# Fitting a nanobody to 6-carboxy-5,6,7,8-tetrahydropterin synthase

The binder covers a surface of bacterial 6-carboxy-5,6,7,8-tetrahydropterin synthase where lysine-bearing helices meet loops with both polar and hydrophobic side chains.

Target sequence: MILVRKYSFQAARKLTKIAPDHICANLHGHTFHITIRIEGPINKKNDFVMDFYDIDKIFNKSVFNLLDHKYLNDIKGLESPTTENLAKWIWNKLVKKLPILKEVNVFENDVYGCVYKGD

Starting nanobody: QVQLQESGGGLVQPGGSLRLSCAASGSTSDVIWMGWYRQPPGKQREWVATIWTSGNIHYADSVKGRFAISRDNAKNTVYLQMNDLKPEDTAVYYCNANELLGESWGQGTQVTVSS

Predicted structure:
């Protein structure tokens, strides 16, 4: 059984390894849409794979509170805050607390996003 | 901060069983789950099993059907029943208490499956 939980946060960033005249080389704000997928069996005693309250506590402490309304470039590991690097950063913050984590999706809009499944 | 003490490791023949225990002491109010990791010789530490404070249980694929994690809340102790042991299960087994803002580890207990 796969559980799916979606989150969003707002943050500022600039991309530092692209052409200086590119629009994303300037400071800009973004809403980031995060989806996590967790896989496990349904527990016979409570009929849950995992309590969403536990998932939300972990995400808020490990990810949301560190990123929301922040300048991403000042955060260790996000000095080059591409969608790809953000997805990897979020995975690394979550996987030790959620050993059953299978996937992190980061979307910047309905069209553009990144899916990371760990390496 | 939680303090963890493992016990129950040892030498066992292939196909045998062992039961590991992890007694927790100190403040457990921030613990979200307890579980077991193992470090095989010359390899990185790998996750084995987790029991959440909610009672949900998860296993690594390599141990499903052979290992069983359980908890005795009265003794503040987590157990790992290991059945049908194989040489590849040889490792130092670590108890872990995971918290929202940190984690605690036991000293480890050696499990050796001798062919």
């Amino acid at each position: 059984m796969i559980l799916v939980r979606k989150y969003s946060f707002q943050a500022a960033r600039k991309l530092t390894k692209i052409a200086p005249d590119h629009i994303c080389a300037n400071l800009h704000g973004h809403t980031f849409h995060i989806t996590i997928r967790i896989e496990g069996p349904i527990n016979k005693k409570n009929d849950f794979v995992m309590d969403f309250y536990d998932i939300d506590k972990i995400f808020n402490k490990s990810v949301f509170n560190l990123l929301d309304h922040k300048y991403l470039n000042d955060i260790k590991g996000l000095e080059s805050p591409t969608t790809e690097n953000l997805a990897k950063w979020i995975w690394n913050k979550l996987v030790k607390k959620l050993p059953i984590l299978k996937e992190v999706n980061v979307f910047e809009n309905d069209v553009y996003g990144c899916v990371y499944k760990g390496d | 901060q939680v303090q963890l003490q493992e016990s129950g490791g040892g030498l066992v023949q292939p196909g045998g069983s062992l039961r590991l225990s992890c007694a927790a002491s100190g403040s457990t109010s921030d613990v979200i789950w307890m579980g077991w990791y193992r470090q095989p010789p010359g390899k990185q530490r790998e996750w084995v099993a987790t029991i959440w404070t909610s009672g949900n249980i998860h296993y690594a694929d390599s141990v499903k059907g052979r290992f069983a994690i359980s908890r005795d809340n009265a003794k503040n102790t987590v157990y790992l029943q290991m059945n049908d042991l194989k040489p590849e299960d040889t490792a130092v087994y670590y108890c872990n208490a995971n918290e929202l803002l940190g984690e605690s580890w036991g000293q480890g207990t050696q499990v050796t499956v001798s062919s």

Residues are numbered sequentially along each chain, not by an antibody scheme. At the start, the binder's CDR1 loop meets target Ile58, Lys97 and Pro99. CDR2 lies along the target loop from Asn43 to Met50 and reaches Asp54, Ile58, Leu98 and Ile100, while CDR3 touches target Lys57, Ile58, Lys96 and Lys97.

All structures and binding effects here come from computation, not experiment. Each design is made from, and compared with, the baseline, meaning the best design so far.

## Leu100→Tyr

Q: Is Leu100→Tyr a predicted gain, loss or neutral change for binding?

A: A loss, so the baseline stays. In CDR3, Leu100 rests against target Lys57 and Ile58. The tyrosine design has no reliable pose, leaving the cause uncertain.

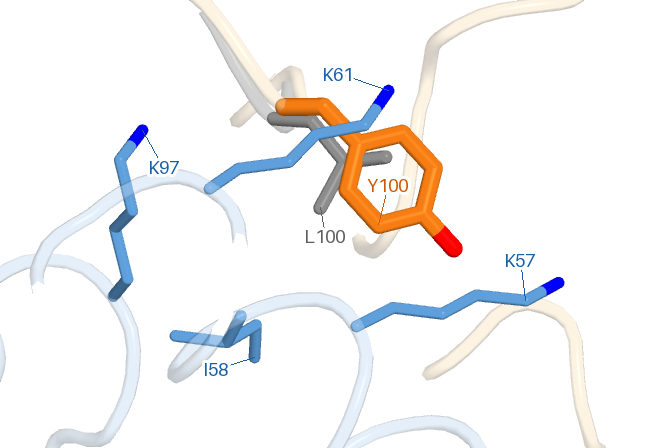
Leu100→Tyr, with the old side chain gray, the new one orange, and target Lys57, Ile58, Lys61 and Lys97 blue. In every panel, a dashed line is a polar contact in that particular model; a bond that most other predictions lack is treated as absent in the text.

## Trp33→Asn

Q: Would Trp33→Asn be preferred over the baseline for engaging the target?

A: No; neither is predicted to bind better, and Trp33 stays. In CDR1, asparagine keeps the hydrogen bond to the target's Lys97 backbone but gives up packing against Pro99. Binder Tyr37 gains a bond to the target's Lys96 backbone while binder Asn98 loses its bond to Lys97, so the changes may cancel.

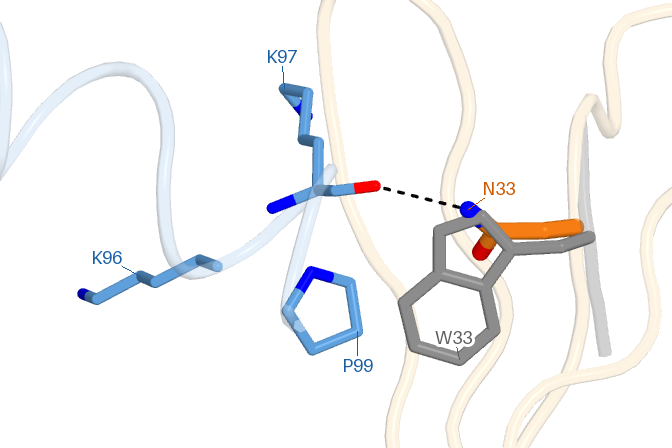
Trp33→Asn beside target Lys96, Lys97 and Pro99.

## Asn56→Tyr

Q: Would ordering Asn56→Tyr give me a better binder than I have now?

A: Yes, a better predicted binder, and the new baseline. In CDR2, Asn56 touches target Asn43 and hydrogen-bonds to Asn46 and the backbone of Phe48 and Val49. Tyrosine keeps the Asn43 and Asn46 contacts and lies across Phe48 through Asp51. That broader packing seems to outweigh the lost backbone bonds, including binder His58's bond to target Val49.

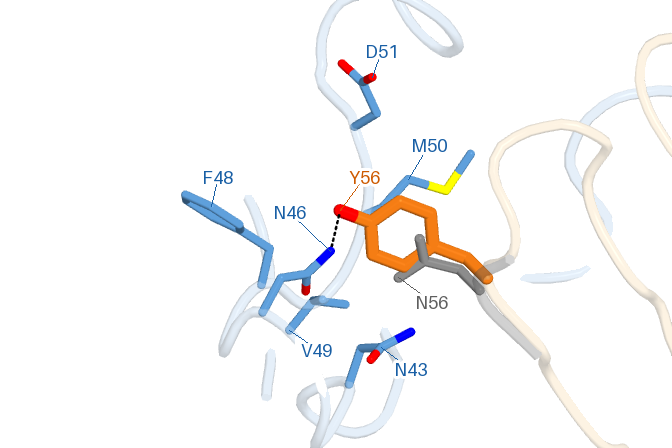
Asn56→Tyr beside target Asn43, Asn46 and Phe48 through Asp51.

## Glu103→Asp

Q: Does Glu103→Asp count as a gain, a loss or neutral?

A: Neutral by prediction, so Glu103 stays. Neither acid at this CDR3 position holds a lasting contact with the target in this setting, and the loss of binder Leu100's packing against target Lys61 has no evident cost.

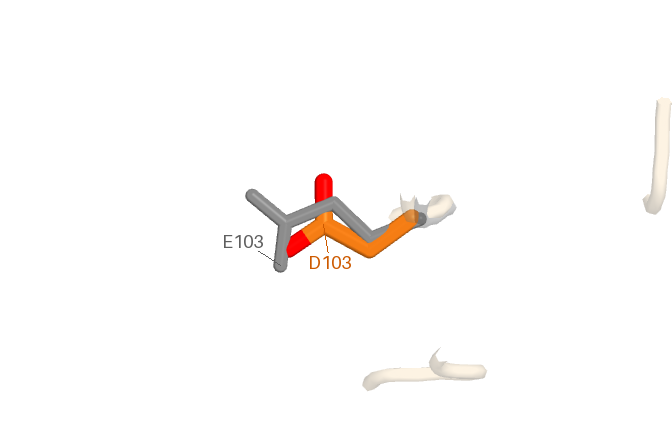
Glu103→Asp, with no target residue near enough to draw.

## Tyr56→Phe

Q: Would Tyr56→Phe engage the target better than the baseline does?

A: No; predicted binding is similar, and Tyr56 stays. Phenylalanine covers the same target loop, touching Asn46 without a hydrogen bond, and binder His58 regains its bond to the target's Val49 backbone. The hydroxyl appears dispensable.

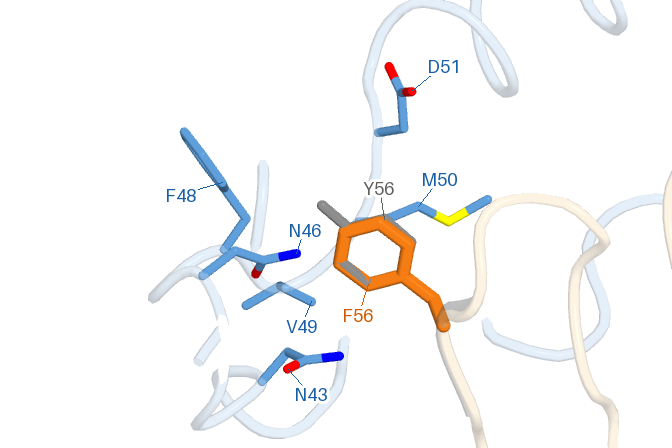
Tyr56→Phe beside target Asn43, Asn46 and Phe48 through Asp51.

## Tyr56→Asn/His58→Tyr/Leu100→Ile

Q: Would ordering Tyr56→Asn/His58→Tyr/Leu100→Ile get me a better binder?

A: No, a far worse one by prediction, and none of the substitutions is kept. In the baseline, Tyr56 covers the target loop, His58 touches target Ile100, and Leu100 meets target Lys57, Ile58, Lys61 and Lys97. The new design cannot be placed reliably. Undoing Tyr56 probably contributes, but the effects cannot be separated.

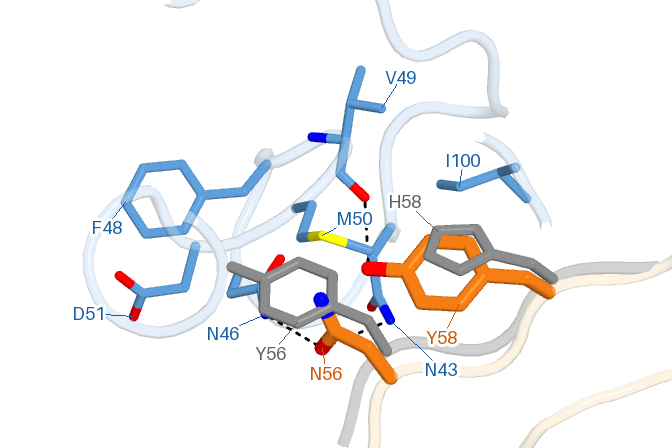
Tyr56→Asn/His58→Tyr beside target Asn46, Val49, Met50 and Ile100.

## Ser54→Arg

Q: Is Ser54→Arg a gain, a loss or neutral for binding?

A: Neutral as modelled, so Ser54 stays. This CDR2 serine hydrogen-bonds to target Asp54, whereas arginine forms salt bridges with target Asp51 and Asp54. Rearrangement may offset them: binder Tyr56 trades target Asn43 and Asn46 for bonds to those aspartates, and binder Trp52 loses contact with target Asp54.

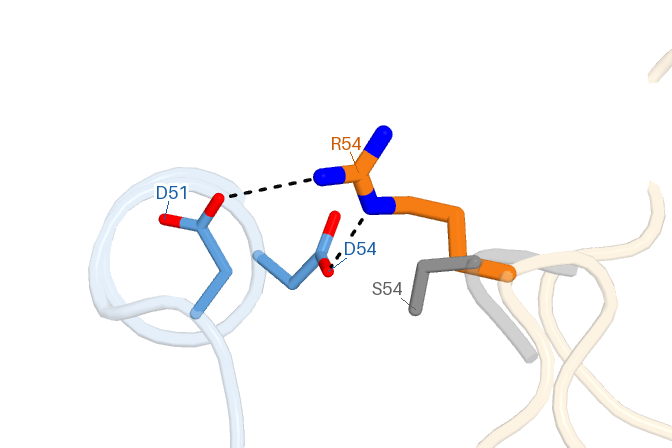
Ser54→Arg beside target Asp51 and Asp54.

## Tyr56→Lys

Q: Would Tyr56→Lys be preferred over the baseline?

A: No, the baseline is predicted to bind far better and is kept. No dependable pose emerges. A flexible, charged chain is plausibly a poor replacement for a ring lying across target Phe48, Val49 and Met50.

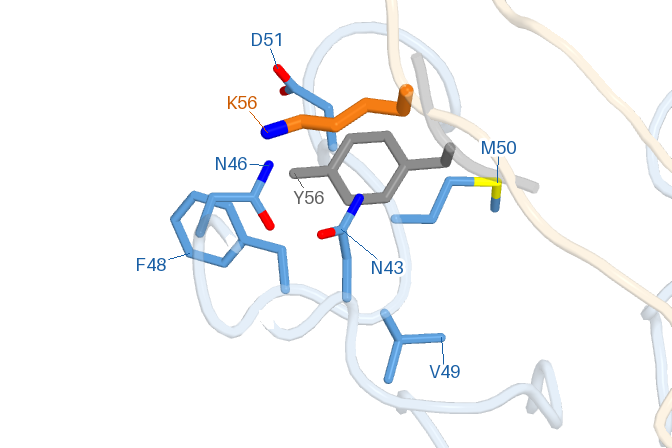
Tyr56→Lys beside target Asn43, Asn46 and Phe48 through Asp51.

## Tyr56→His

Q: If I order Tyr56→His, do I get a better binder?

A: No, a worse predicted binder, so Tyr56 stays. The pose is uncertain, but histidine is smaller and more polar than tyrosine or phenylalanine, suggesting that aromaticity alone does not satisfy this target loop.

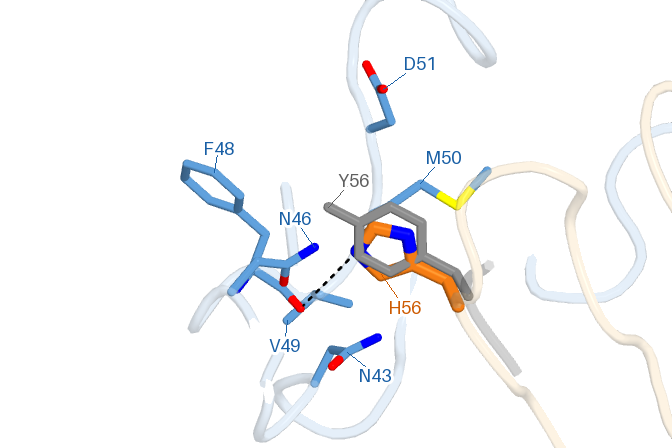
Tyr56→His beside target Asn43, Asn46 and Phe48 through Asp51.

## Asn98→Gln

Q: Which label fits Asn98→Gln: gain, loss or neutral?

A: A predicted gain, and it joins the baseline. In CDR3, the longer amide keeps the hydrogen bond to target Lys97 but drops the packing there and the bond to the Lys96 backbone. Binder Leu100 also loses its backbone bond to Lys97. However, binder Glu103 now forms a salt bridge with target Lys96, so the benefit may be indirect.

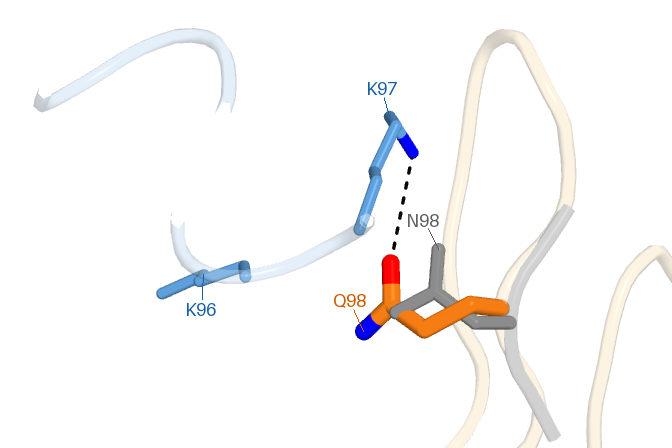
Asn98→Gln beside target Lys96 and Lys97.

## Gly102→Ser

Q: Is Gly102→Ser preferable to the baseline for engaging the target?

A: No; neither is expected to bind better, and Gly102 stays. This CDR3 position bonds to target Lys97 through its backbone, which serine does too. Added packing between binder Trp47 and target Ile100 brings no clear benefit.

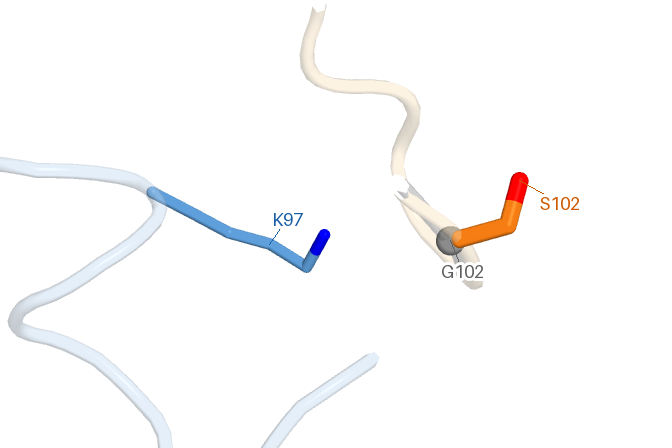
Gly102→Ser beside target Lys97.

## Trp33→Asn, with Tyr56 and Gln98 present

Q: Would ordering Trp33→Asn on this baseline give me a better binder?

A: No, an equivalent one by prediction, so Trp33 stays. Asparagine preserves the bond to the target's Lys97 backbone but loses packing against Lys97 and Pro99. Binder Trp52 and Gln98 pick up contact with Lys97, perhaps compensating, although Trp52 leaves target Asp54 and binder Tyr56 leaves target Phe48.

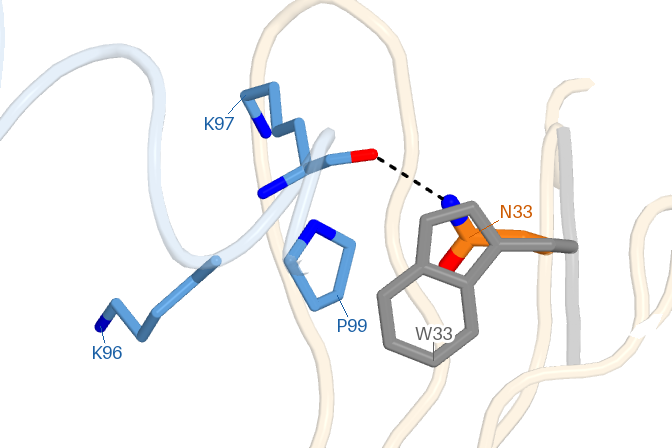
Trp33→Asn beside target Lys96, Lys97 and Pro99.

## His58→Leu

Q: For binding, is His58→Leu a gain, a loss or neutral?

A: A large predicted loss, so His58 stays. This CDR2 histidine leans on target Ile100, a contact leucine might seem to suit, yet the design finds no trustworthy pose. The contacts do not explain this; a flat ring or a hydrogen-bonding group may matter.

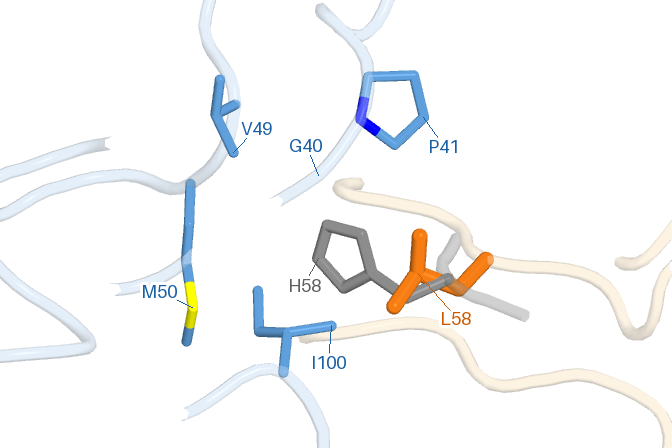
His58→Leu beside target Pro41, Val49, Met50 and Ile100.

## Ser54→Asp

Q: Would Ser54→Asp be favored over the baseline?

A: No, the baseline is computed to bind far better and stays. Aspartate puts a negative charge where serine bonds to target Asp54, with target Asp51 nearby. No pose is reliable, but repulsion would fit the tolerance for both serine and arginine.

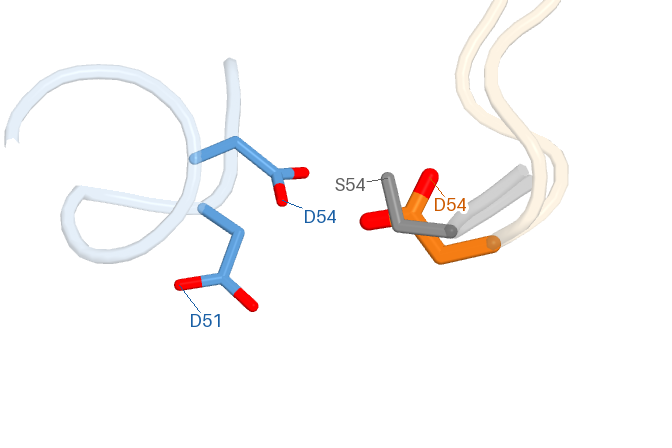
Ser54→Asp laid onto the earlier design's pose, beside target Asp51 and Asp54.

## Tyr56→Pro

Q: Would ordering Tyr56→Pro improve on the binder I have?

A: No, it is predicted to be equivalent, and Tyr56 stays. Proline only grazes the target loop, while binder His58 regains its bond to the target's Val49 backbone. Broad packing is therefore not the only option. Tyrosine, phenylalanine and proline share a largely nonpolar ring, and proline may also steady CDR2.

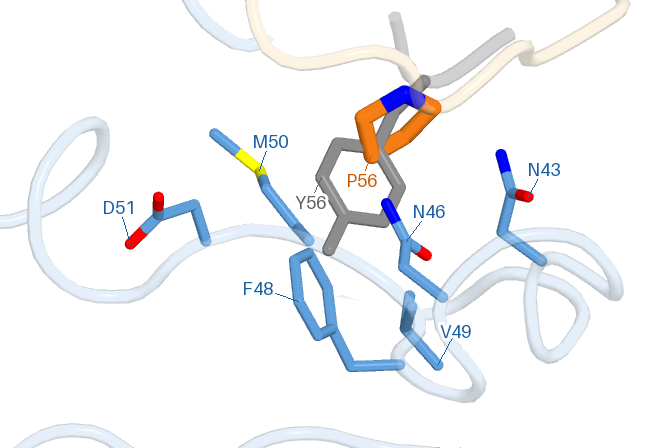
Tyr56→Pro beside target Asn43, Asn46 and Phe48 through Asp51.

## Trp33→Asn/Trp52→Phe/Leu100→Tyr

Q: Is Trp33→Asn/Trp52→Phe/Leu100→Tyr a gain, a loss or neutral?

A: A predicted gain, and all three substitutions enter the baseline. Binder Asn33 sheds tryptophan's packing but bonds to the target backbone at Lys96 as well as Lys97. Binder Phe52 keeps target Met50 and Leu98, exchanging Asp54 and Ile58 for Lys97 and Pro99. Binder Tyr100 retains leucine's packing and adds a bond from its own backbone to target Ser62.

Binder Ile32, Tyr37 and Thr50 gain packing along target Lys96 to Pro99, though binder Tyr56 loses target Phe48 and binder Gly102 loses its bond to Lys97. Trimming both tryptophans may let the surfaces settle closer. No substitution earns the credit alone: on earlier baselines Asn33 is neutral and Tyr100 is a loss, and Phe52 is untested singly.

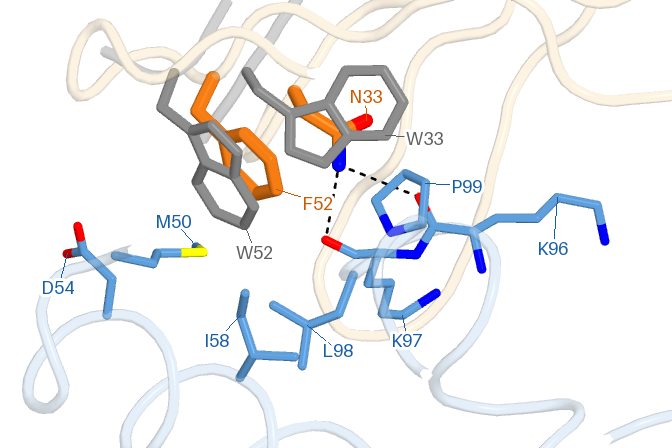
Trp52→Phe/Trp33→Asn beside target Met50, Asp54, Ile58 and Lys96 through Pro99.

## His58→Tyr

Q: Would His58→Tyr be preferred over the baseline for engaging the target?

A: Yes, it is predicted to bind better and becomes the baseline. Tyrosine keeps the packing against target Ile100 and adds a hydrogen bond to the Val49 backbone, probably through its longer reach. Its earlier appearance beside Tyr56→Asn/Leu100→Ile shows that a losing combination can contain a substitution useful elsewhere.

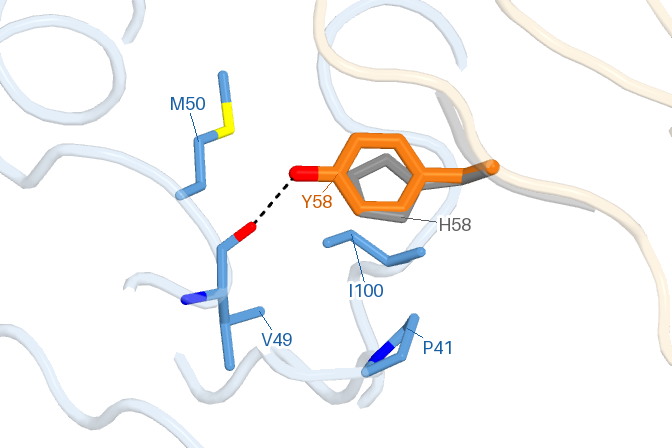
His58→Tyr beside target Pro41, Val49, Met50 and Ile100.

## Tyr100→Arg

Q: Would ordering Tyr100→Arg give me a better binder?

A: No, a far worse predicted binder, so Tyr100 stays. Tyrosine lies against target Lys57, Ile58 and Lys61 and bonds to Ser62, whereas arginine only brushes Lys61, Ser62 and Lys97. Binder Leu101 loses target Leu66, though binder Gly102 regains its bond to Lys97. Lost packing and a positive charge among lysines are the likely causes.

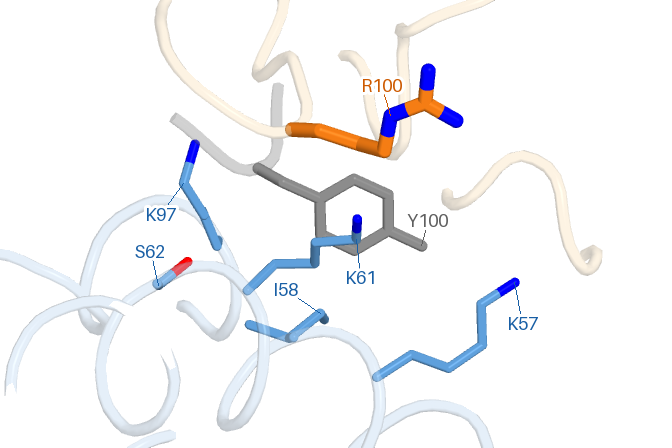
Tyr100→Arg beside target Lys57, Ile58, Lys61, Ser62 and Lys97.

## The resulting design

The best design carries Trp33→Asn/Trp52→Phe/Asn56→Tyr/His58→Tyr/Asn98→Gln/Leu100→Tyr. It is predicted to bind far better than the start, with a confidently modelled interface.

Final sequence: QVQLQESGGGLVQPGGSLRLSCAASGSTSDVINMGWYRQPPGKQREWVATIFTSGYIYYADSVKGRFAISRDNAKNTVYLQMNDLKPEDTAVYYCNAQEYLGESWGQGTQVTVSS

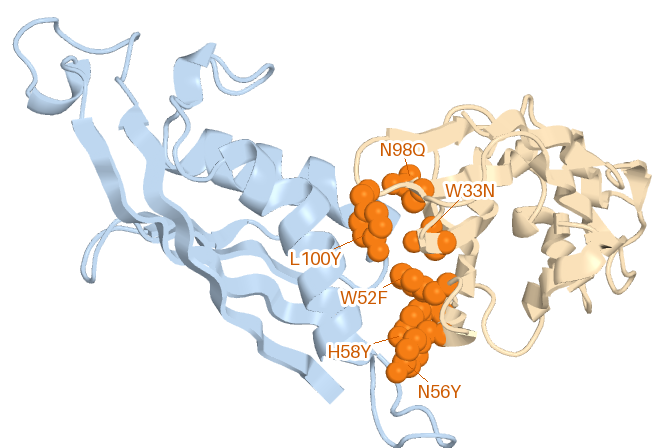
The whole final complex, with the target pale blue, the binder pale orange, and side chains that differ from the start as orange spheres.

## What this target wants from a binder

Along the target loop from Asn43 to Asp51, the predictions favor a largely nonpolar ring at binder position 56: tyrosine, phenylalanine or proline. At binder 58 they favor tyrosine, which links target Ile100 to the Val49 backbone.

The target stretch from Lys96 to Pro99 offers backbone hydrogen bonds, lysine side chains and hydrophobic surface. Here the predictions favor binder Gln98, accompanied by a salt bridge from binder Glu103. They also favor binder Asn33 and Phe52 as a set with Tyr100, whose uncharged bulk covers target Ile58 and the neighboring lysines.

On the binder, the predictions argue against aspartate at 54, near the target's acids, and arginine at 100, among its lysines. They also disfavor lysine, histidine or asparagine at 56, leucine at 58, and Tyr100 added alone to the starting sequence.